# Reading a nanobody interface one swap at a time: a DUF2508 family protein from Cohnella

The target is a DUF2508 family protein from Cohnella, and the binder is a nanobody. Residues are numbered sequentially along each chain as shown.

Target sequence: MNHERIAELRALEADCYGVCFYMLQEEKSALQAAQAALADLYRDGEFWRLQVQERERQLFRVAVSRALKQCGQ

Starting nanobody: QVKLEESGGGLVQAGGSLRLSCAASGRSFDIKILGWFRQTPGKERELVAAIVVLDDSTHYADSVKGRFTISRDNAKSTVYLQMNSLKPEDTAVYYCAARPSYESPVYWGPGTQVTVSS

Predicted starting complex, target first:
Amino acid sequence: MNHERIAELRALEADCYGVCFYMLQEEKSALQAAQAALADLYRDGEFWRLQVQERERQLFRVAVSRALKQCGQ
Amino acid sequence: QVKLEESGGGLVQAGGSLRLSCAASGRSFDIKILGWFRQTPGKERELVAAIVVLDDSTHYADSVKGRFTISRDNAKSTVYLQMNSLKPEDTAVYYCAARPSYESPVYWGPGTQVTVSS
Repeated sequence: MNHERIAELRALEADCYGVCFYMLQEEKSALQAAQAALADLYRDGEFWRLQVQERERQLFRVAVSRALKQCGQ
Repeated sequence: QVKLEESGGGLVQAGGSLRLSCAASGRSFDIKILGWFRQTPGKERELVAAIVVLDDSTHYADSVKGRFTISRDNAKSTVYLQMNSLKPEDTAVYYCAARPSYESPVYWGPGTQVTVSS
């Protein structure tokens, strides 16, 4: 794992959790969704080609998707 | 610091429409995400619709897709929920919610009752 990418994902963790908690209103499920979203973003080669401002938009989209999937379970 | 107040709720027949409004007041703020939640007795509050201020993207619960539309008027600090083709299962207390930053708490309005009769 690239150390710069790990550091960037750690900086995004609060934003990712914040989105998931807003949607789920429950800490355990929000954490699960946020962790899944961060894993998705790490594996997404297109995400790392985005400019920084565009990364925030993609983070939100992936986090929302994982939060919605958590509700369906 | 942020106060939210919903309006537009009430009693409506199935198939009817309502428009909910949420006025934000208080100190000047920069909101990151706005949305509507609903709650029926004995159930947890659930997301209905959300709008992300950064890119104006909208997100909906599957149960309301195609029937409900979220929008906002940034000039008036107001978010709307247009509710069409209402069903009895849409009956709930509807809450407006806003988050100024992802590190801040979610701010909630007091809620407005929507009742859909057959």

Every structure and every outcome below is computed, not measured: a change in binding here means a change in how favorably a structure prediction model rated that variant's interface.

## L34R

Scored L34R against the starting design. Verdict: a predicted loss, so L34 stayed. This position is in CDR1, the first of the binder's three variable loops. The model had not settled on a trustworthy pose for the parent, and it did not for the variant either. The swap trades a greasy side chain for a long, positively charged one, but with no reliable contacts on either side, the structures can't say why it fared worse.

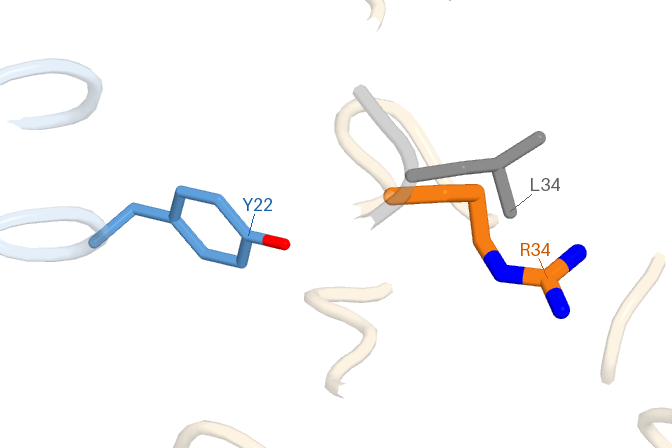
Close-up of L34R, with the old side chain in gray, the new one in orange and the target's Y22 in blue. In every panel, a dashed line is a polar contact in that particular model; the text goes by what most predictions agree on, which may be fewer bonds.

## L54Y

If this binder is edited by L54Y, it is predicted to bind the target about as strongly as before. The parent was unchanged. Residue 54 is in CDR2, and the swap replaces a compact greasy side chain with a larger aromatic one carrying a hydroxyl. Neither version came with a dependable pose, so there were no contacts to compare and no structural account of the tie.

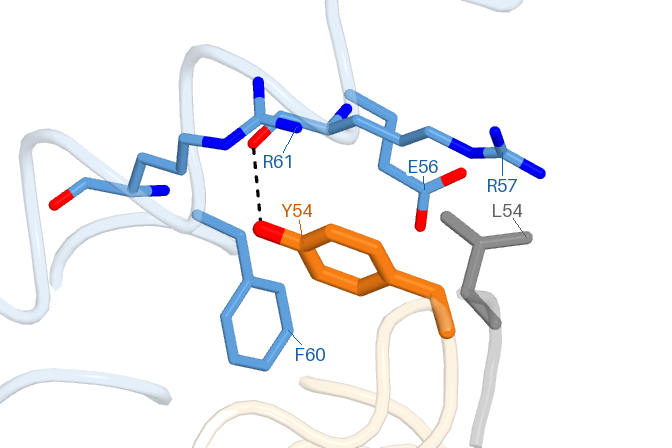
Close-up of L54Y, with the target's E56, R57, F60 and R61.

## S104F

S104F, predicted call: better. The swap was carried forward, making this variant the new parent. Position 104 is in CDR3, where a small polar serine became a large aromatic phenylalanine. The model had offered no reliable placement for S104, and in the new pose F104 made no lasting contact with the target. The gain therefore can't be traced to anything F104 touched. An indirect effect on the loop is possible, but the contacts don't show one.

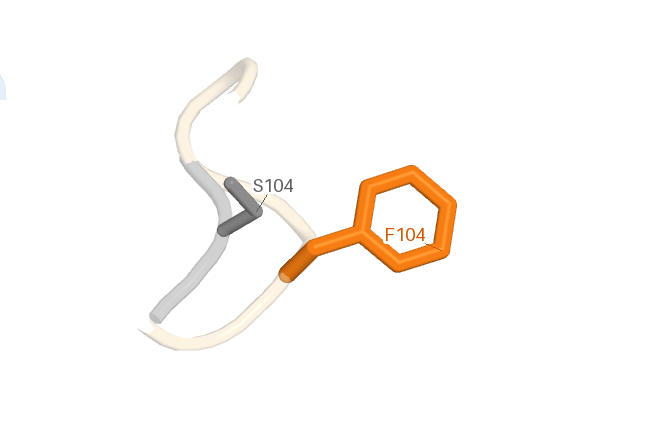
Close-up of S104F, with the old binder laid onto the new pose; no target residue is close enough to be drawn.

## R99Y

Note re R99Y: predicted to improve affinity for the target, and by a wide margin. It was carried forward. R99, in CDR3, had formed a salt bridge with the target's D15 and rested against G18, V19 and Y22. Y99 gave up the salt bridge but made a hydrogen bond to D15, kept the other three neighbors and added the target's F60. Nearby, the binder's Y102 gained contact with A11 and a hydrogen bond from its backbone to D15. A likely reason is that tyrosine pairs an aromatic ring, suited to Y22 and F60, with a polar group that can still serve D15.

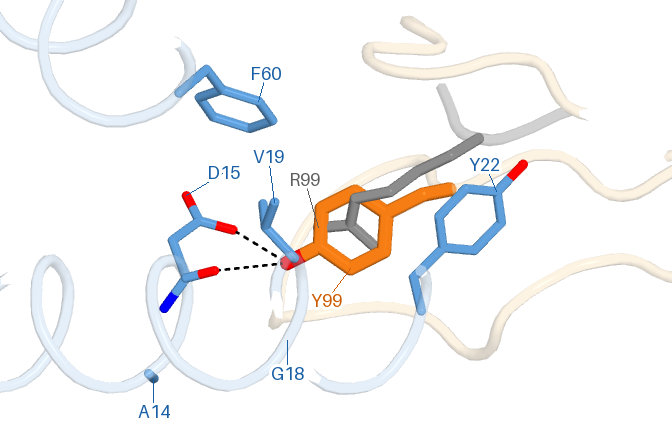
Close-up of R99Y, with the target's A14, D15, G18, V19, Y22 and F60.

## D55K/Y99E

Against the target, D55K/Y99E makes for a far worse binder, by prediction. Neither swap was kept. In the parent, D55 in CDR2 made only slight contact with the target's R57, while Y99 held its hydrogen bond to D15 and its packing against G18, V19, Y22 and F60. The variant had no reliable pose, so the fate of each contact is unknown. Both swaps are plausible culprits on charge: K55 would put a positive charge near R57, and E99 a negative one near D15. This variant can't divide the blame.

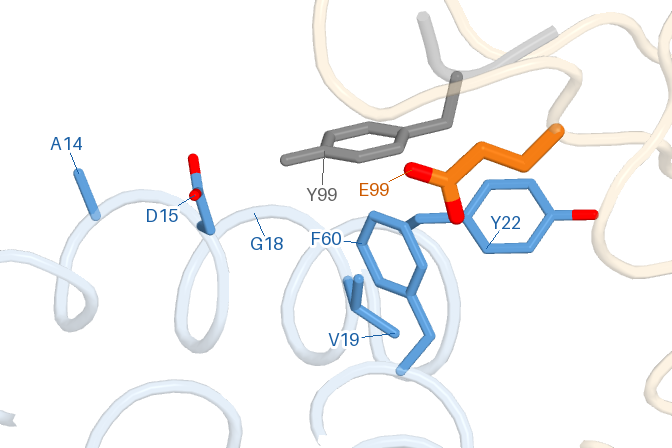
Close-up of Y99E, with the target's A14, D15, G18, V19, Y22 and F60.

## A97Y/Y99E

Once A97Y/Y99E is made, the interaction with the target is predicted to be badly undermined, far below the parent, which stood. A97 is a small CDR3 residue that packed against the target's Y22 and hydrogen-bonded to it through its backbone. Y99 was the same D15-bonded tyrosine as before. The model again lost confidence in any docked arrangement. The bulk of Y97 may have been hard to fit where alanine sat, and E99 again brought negative charge toward D15. The two effects can't be separated here.

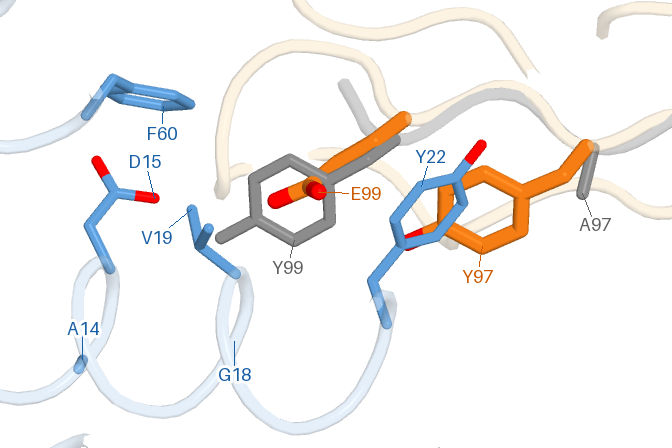
Close-up of Y99E and A97Y, with the variant laid onto the earlier design's pose and the target's A14, D15, G18, V19, Y22 and F60.

## G35N/Y99I

Scored G35N/Y99I. Verdict: a large predicted loss, and the parent was retained. G35, in CDR1, used its backbone to hydrogen-bond with the target's Y22; Y99 kept its contacts with D15, G18, V19, Y22 and F60. No credible pose emerged for the variant. Isoleucine is greasy, but it has neither an aromatic ring nor a side-chain group able to hydrogen-bond with D15, which may have hurt. N35 also added bulk where glycine had none, so the cause remains shared.

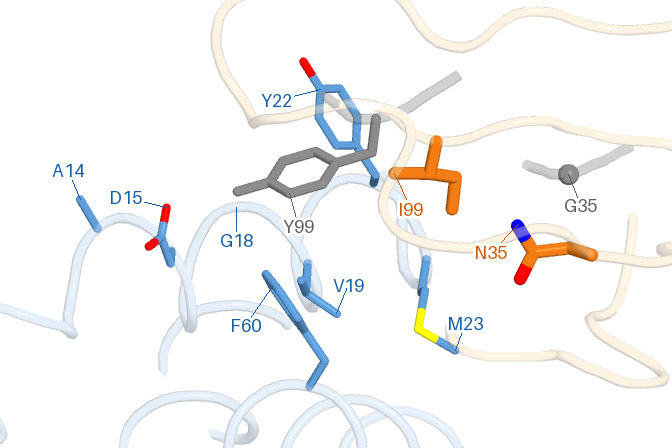
Close-up of Y99I and G35N, with the target's A14, D15, G18, V19, Y22, M23 and F60.

## Y99G

If this binder is edited by Y99G, it is predicted to bind the target far less strongly. The swap was dropped. This one tested position 99 alone. Removing the side chain cost the hydrogen bond to D15 and the packing on G18, V19 and F60, leaving only a faint touch on Y22. Neighboring prolines compensated in part: P100 moved onto G18 and V19, and P105 onto F21. But the binder's I33 lost F60, R45 lost a hydrogen bond to Q25, and Y102 lost A11. The simplest inference is that glycine has no side chain to fill the space the tyrosine had occupied.

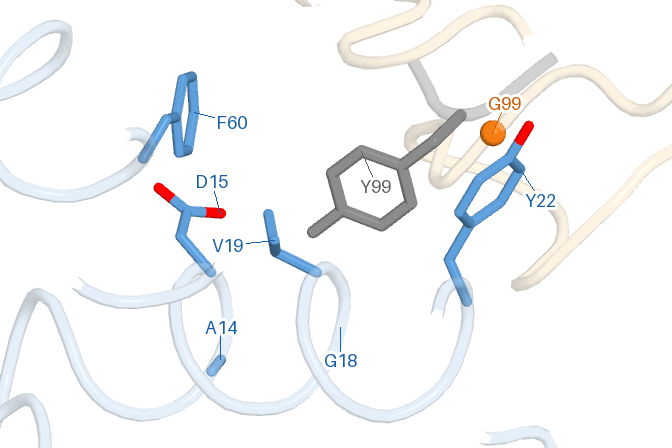
Close-up of Y99G, with the target's A14, D15, G18, V19, Y22 and F60.

## K32R

K32R, predicted call: no real difference. The parent kept its lysine. K32, in CDR1, formed a salt bridge with the target's E56 and packed against F60. R32 preserved both and added a salt bridge to D15. Both side chains are long and positively charged, which probably explains why either one suited this acidic spot. The extra salt bridge did not translate into a clear predicted gain.

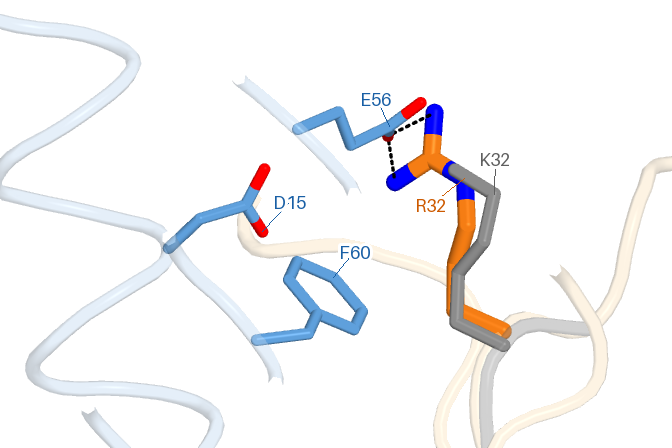
Close-up of K32R, with the target's D15, E56 and F60.

## L34R/Y102G

Note re L34R/Y102G: predicted to weaken affinity for the target. Neither swap was carried forward. L34 only grazed the target's Y22, and so did R34. In CDR3, Y102 had packed on A11, A14 and D15, with a backbone hydrogen bond to D15; G102 kept the hydrogen bond but lost the packing. Elsewhere, the binder's L54 gained R57 while I33 lost F60. The lost tyrosine surface could have contributed, but so could the charge introduced at 34, and this variant doesn't separate them.

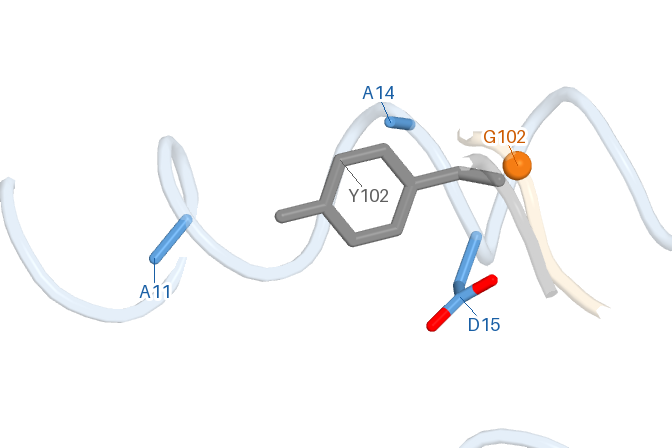
Close-up of Y102G, with the target's A11, A14 and D15.

## Y99K

Against the target, Y99K makes for a worse binder, by prediction, and the parent kept Y99. Lysine still packed on the target's G18, V19 and Y22, but it lost F60 and the hydrogen bond to D15. Its positive charge might have been expected to pair with D15, yet no such contact appeared. A reasonable inference is that a flexible chain without a ring was a poorer partner for this partly aromatic surface.

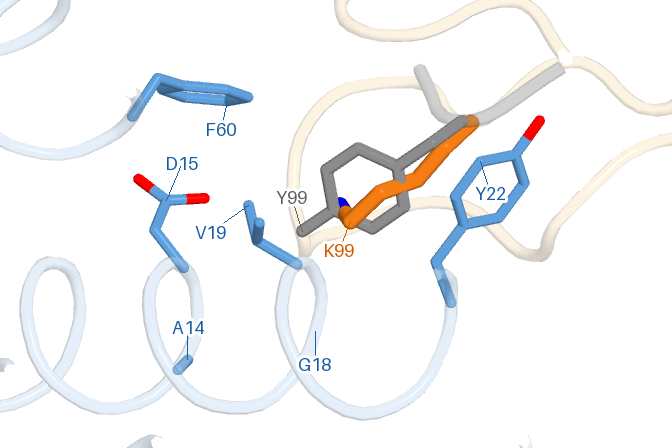
Close-up of Y99K, with the target's A14, D15, G18, V19, Y22 and F60.

## K32R/V106I

Once K32R/V106I is made, the interaction with the target is predicted to be strengthened. Both swaps were carried forward into a new parent. R32 again bridged to D15 as well as E56 and stayed against F60. In CDR3, V106 had packed on the target's Y22; I106 kept that contact and added F21. R45's hydrogen bond to Q25 was lost. Since K32R alone had made no real difference, the gain seems to need V106I, perhaps because isoleucine is slightly larger and equally greasy. V106I was not tested by itself, so a joint effect remains possible.

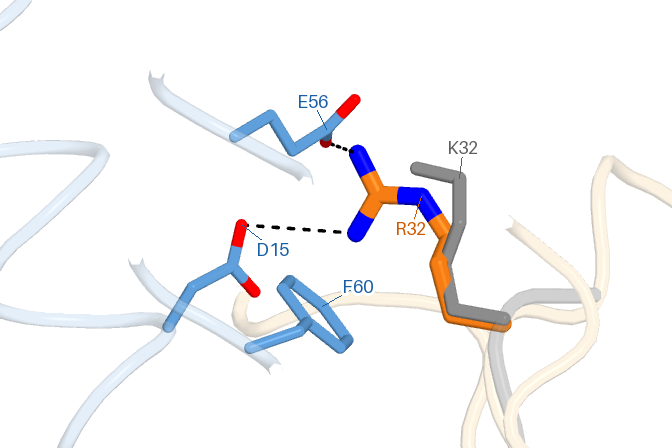
Close-up of K32R, with the target's D15, E56 and F60.

## Y102S

Scored Y102S. Verdict: neutral, as predicted, with the parent left in place. Y102 had packed on the target's A11, A14 and D15 and formed a backbone hydrogen bond to D15. S102 kept contact with A14 and a hydrogen bond to D15. The salt bridge from R32 to D15 and the hydrogen bond from Y99 to D15 both disappeared, yet the rating barely moved. The contacts alone don't explain that tolerance.

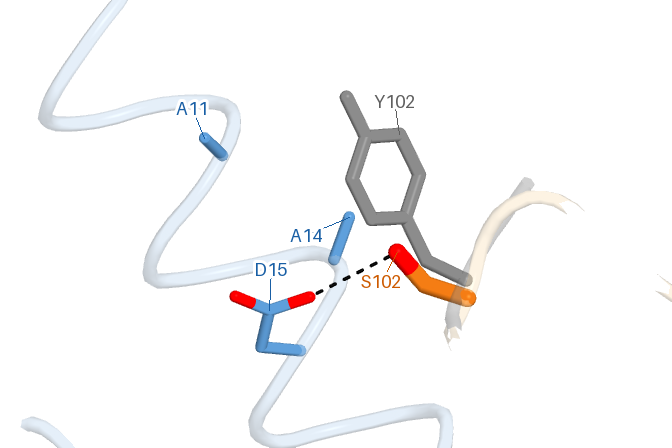
Close-up of Y102S, with the target's A11, A14 and D15.

## V53L/Y102G

If this binder is edited by V53L/Y102G, it is predicted to bind the target about as strongly as the parent, which was kept. V53, in CDR2, made no lasting contact with the target, and neither did L53. G102 gave up the tyrosine's packing on A11, A14 and D15 but retained the backbone hydrogen bond to D15. That surviving bond, which needs no side chain, may be part of why the loss was tolerated, though an offsetting effect from V53L can't be excluded.

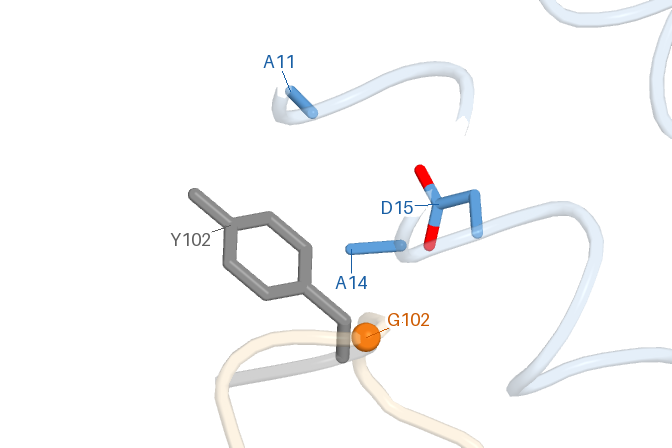
Close-up of Y102G, with the target's A11, A14 and D15.

## Y102F

Y102F, predicted call: no difference to speak of, and Y102 remained. Phenylalanine kept the packing on the target's A11, A14 and D15 and the backbone hydrogen bond to D15. The swap removes only the tyrosine's hydroxyl, which made no recorded contact with the target, so a tie fits.

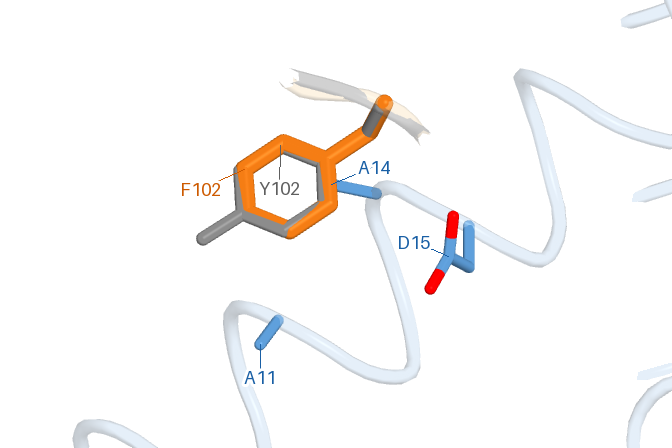
Close-up of Y102F, with the target's A11, A14 and D15.

## R32E

Note re R32E: predicted to weaken affinity for the target severely. The parent held. R32 had formed salt bridges with the target's D15 and E56 and packed on F60. With E32, the model could not commit to a pose. The swap reverses the charge, setting a negative side chain where two acidic target residues had been paired with a positive one, and repulsion is the likely reason.

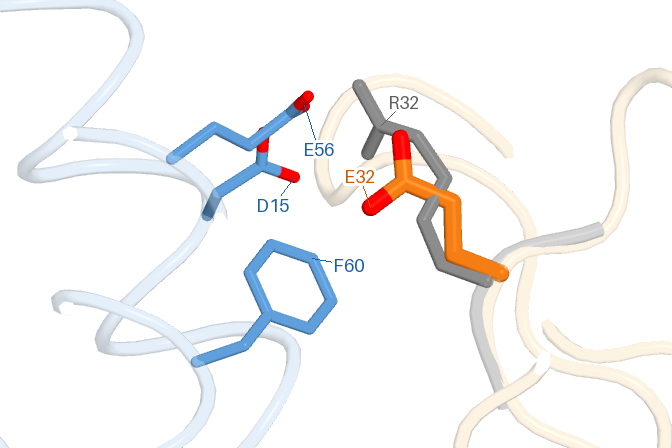
Close-up of R32E, with the variant laid onto the earlier design's pose and the target's D15, E56 and F60.

## The best design

The best design carried K32R, R99Y, S104F and V106I, and was predicted to be far better than the start.

Final nanobody: QVKLEESGGGLVQAGGSLRLSCAASGRSFDIRILGWFRQTPGKERELVAAIVVLDDSTHYADSVKGRFTISRDNAKSTVYLQMNSLKPEDTAVYYCAAYPSYEFPIYWGPGTQVTVSS

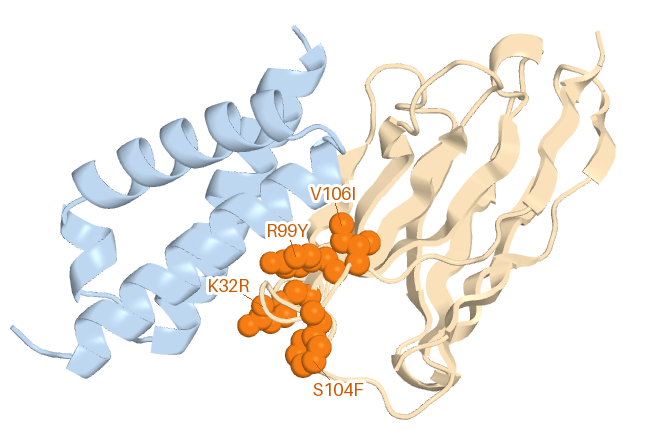
The whole final complex, with the target in pale blue, the binder in pale orange and the side chains that differ from the start as orange spheres.

## What this target wants from a binder

The predictions favor a binder that meets two features at once: an acidic pair, D15 and E56, and a greasy, partly aromatic surface that includes V19, F21, Y22 and F60.

Position 99 matters most clearly. The predictions favor tyrosine, which offers both a ring and a hydrogen bond to D15. Arginine, lysine and glycine all rated lower in single swaps. Glutamate and isoleucine appeared only in variants that fared far worse, each alongside another swap.

Position 32 wants a long, positive side chain. Lysine and arginine rated alike, and glutamate was ruinous by prediction. Position 106 appears to favor a greasy side chain, with isoleucine possibly better than valine.

Position 102 is forgiving: serine and phenylalanine matched tyrosine, and glycine did so alongside V53L, though not alongside L34R. Arginine at 34 is best avoided, since both variants carrying it rated worse. Small residues at 35 and 97, whose backbones hydrogen-bond to Y22, look worth keeping, as does D55, modelled in the final design in a salt bridge with the target's R61. Those three were changed only alongside Y99, so that advice is tentative. Phenylalanine at 104 is favored too, for reasons the contacts don't reveal.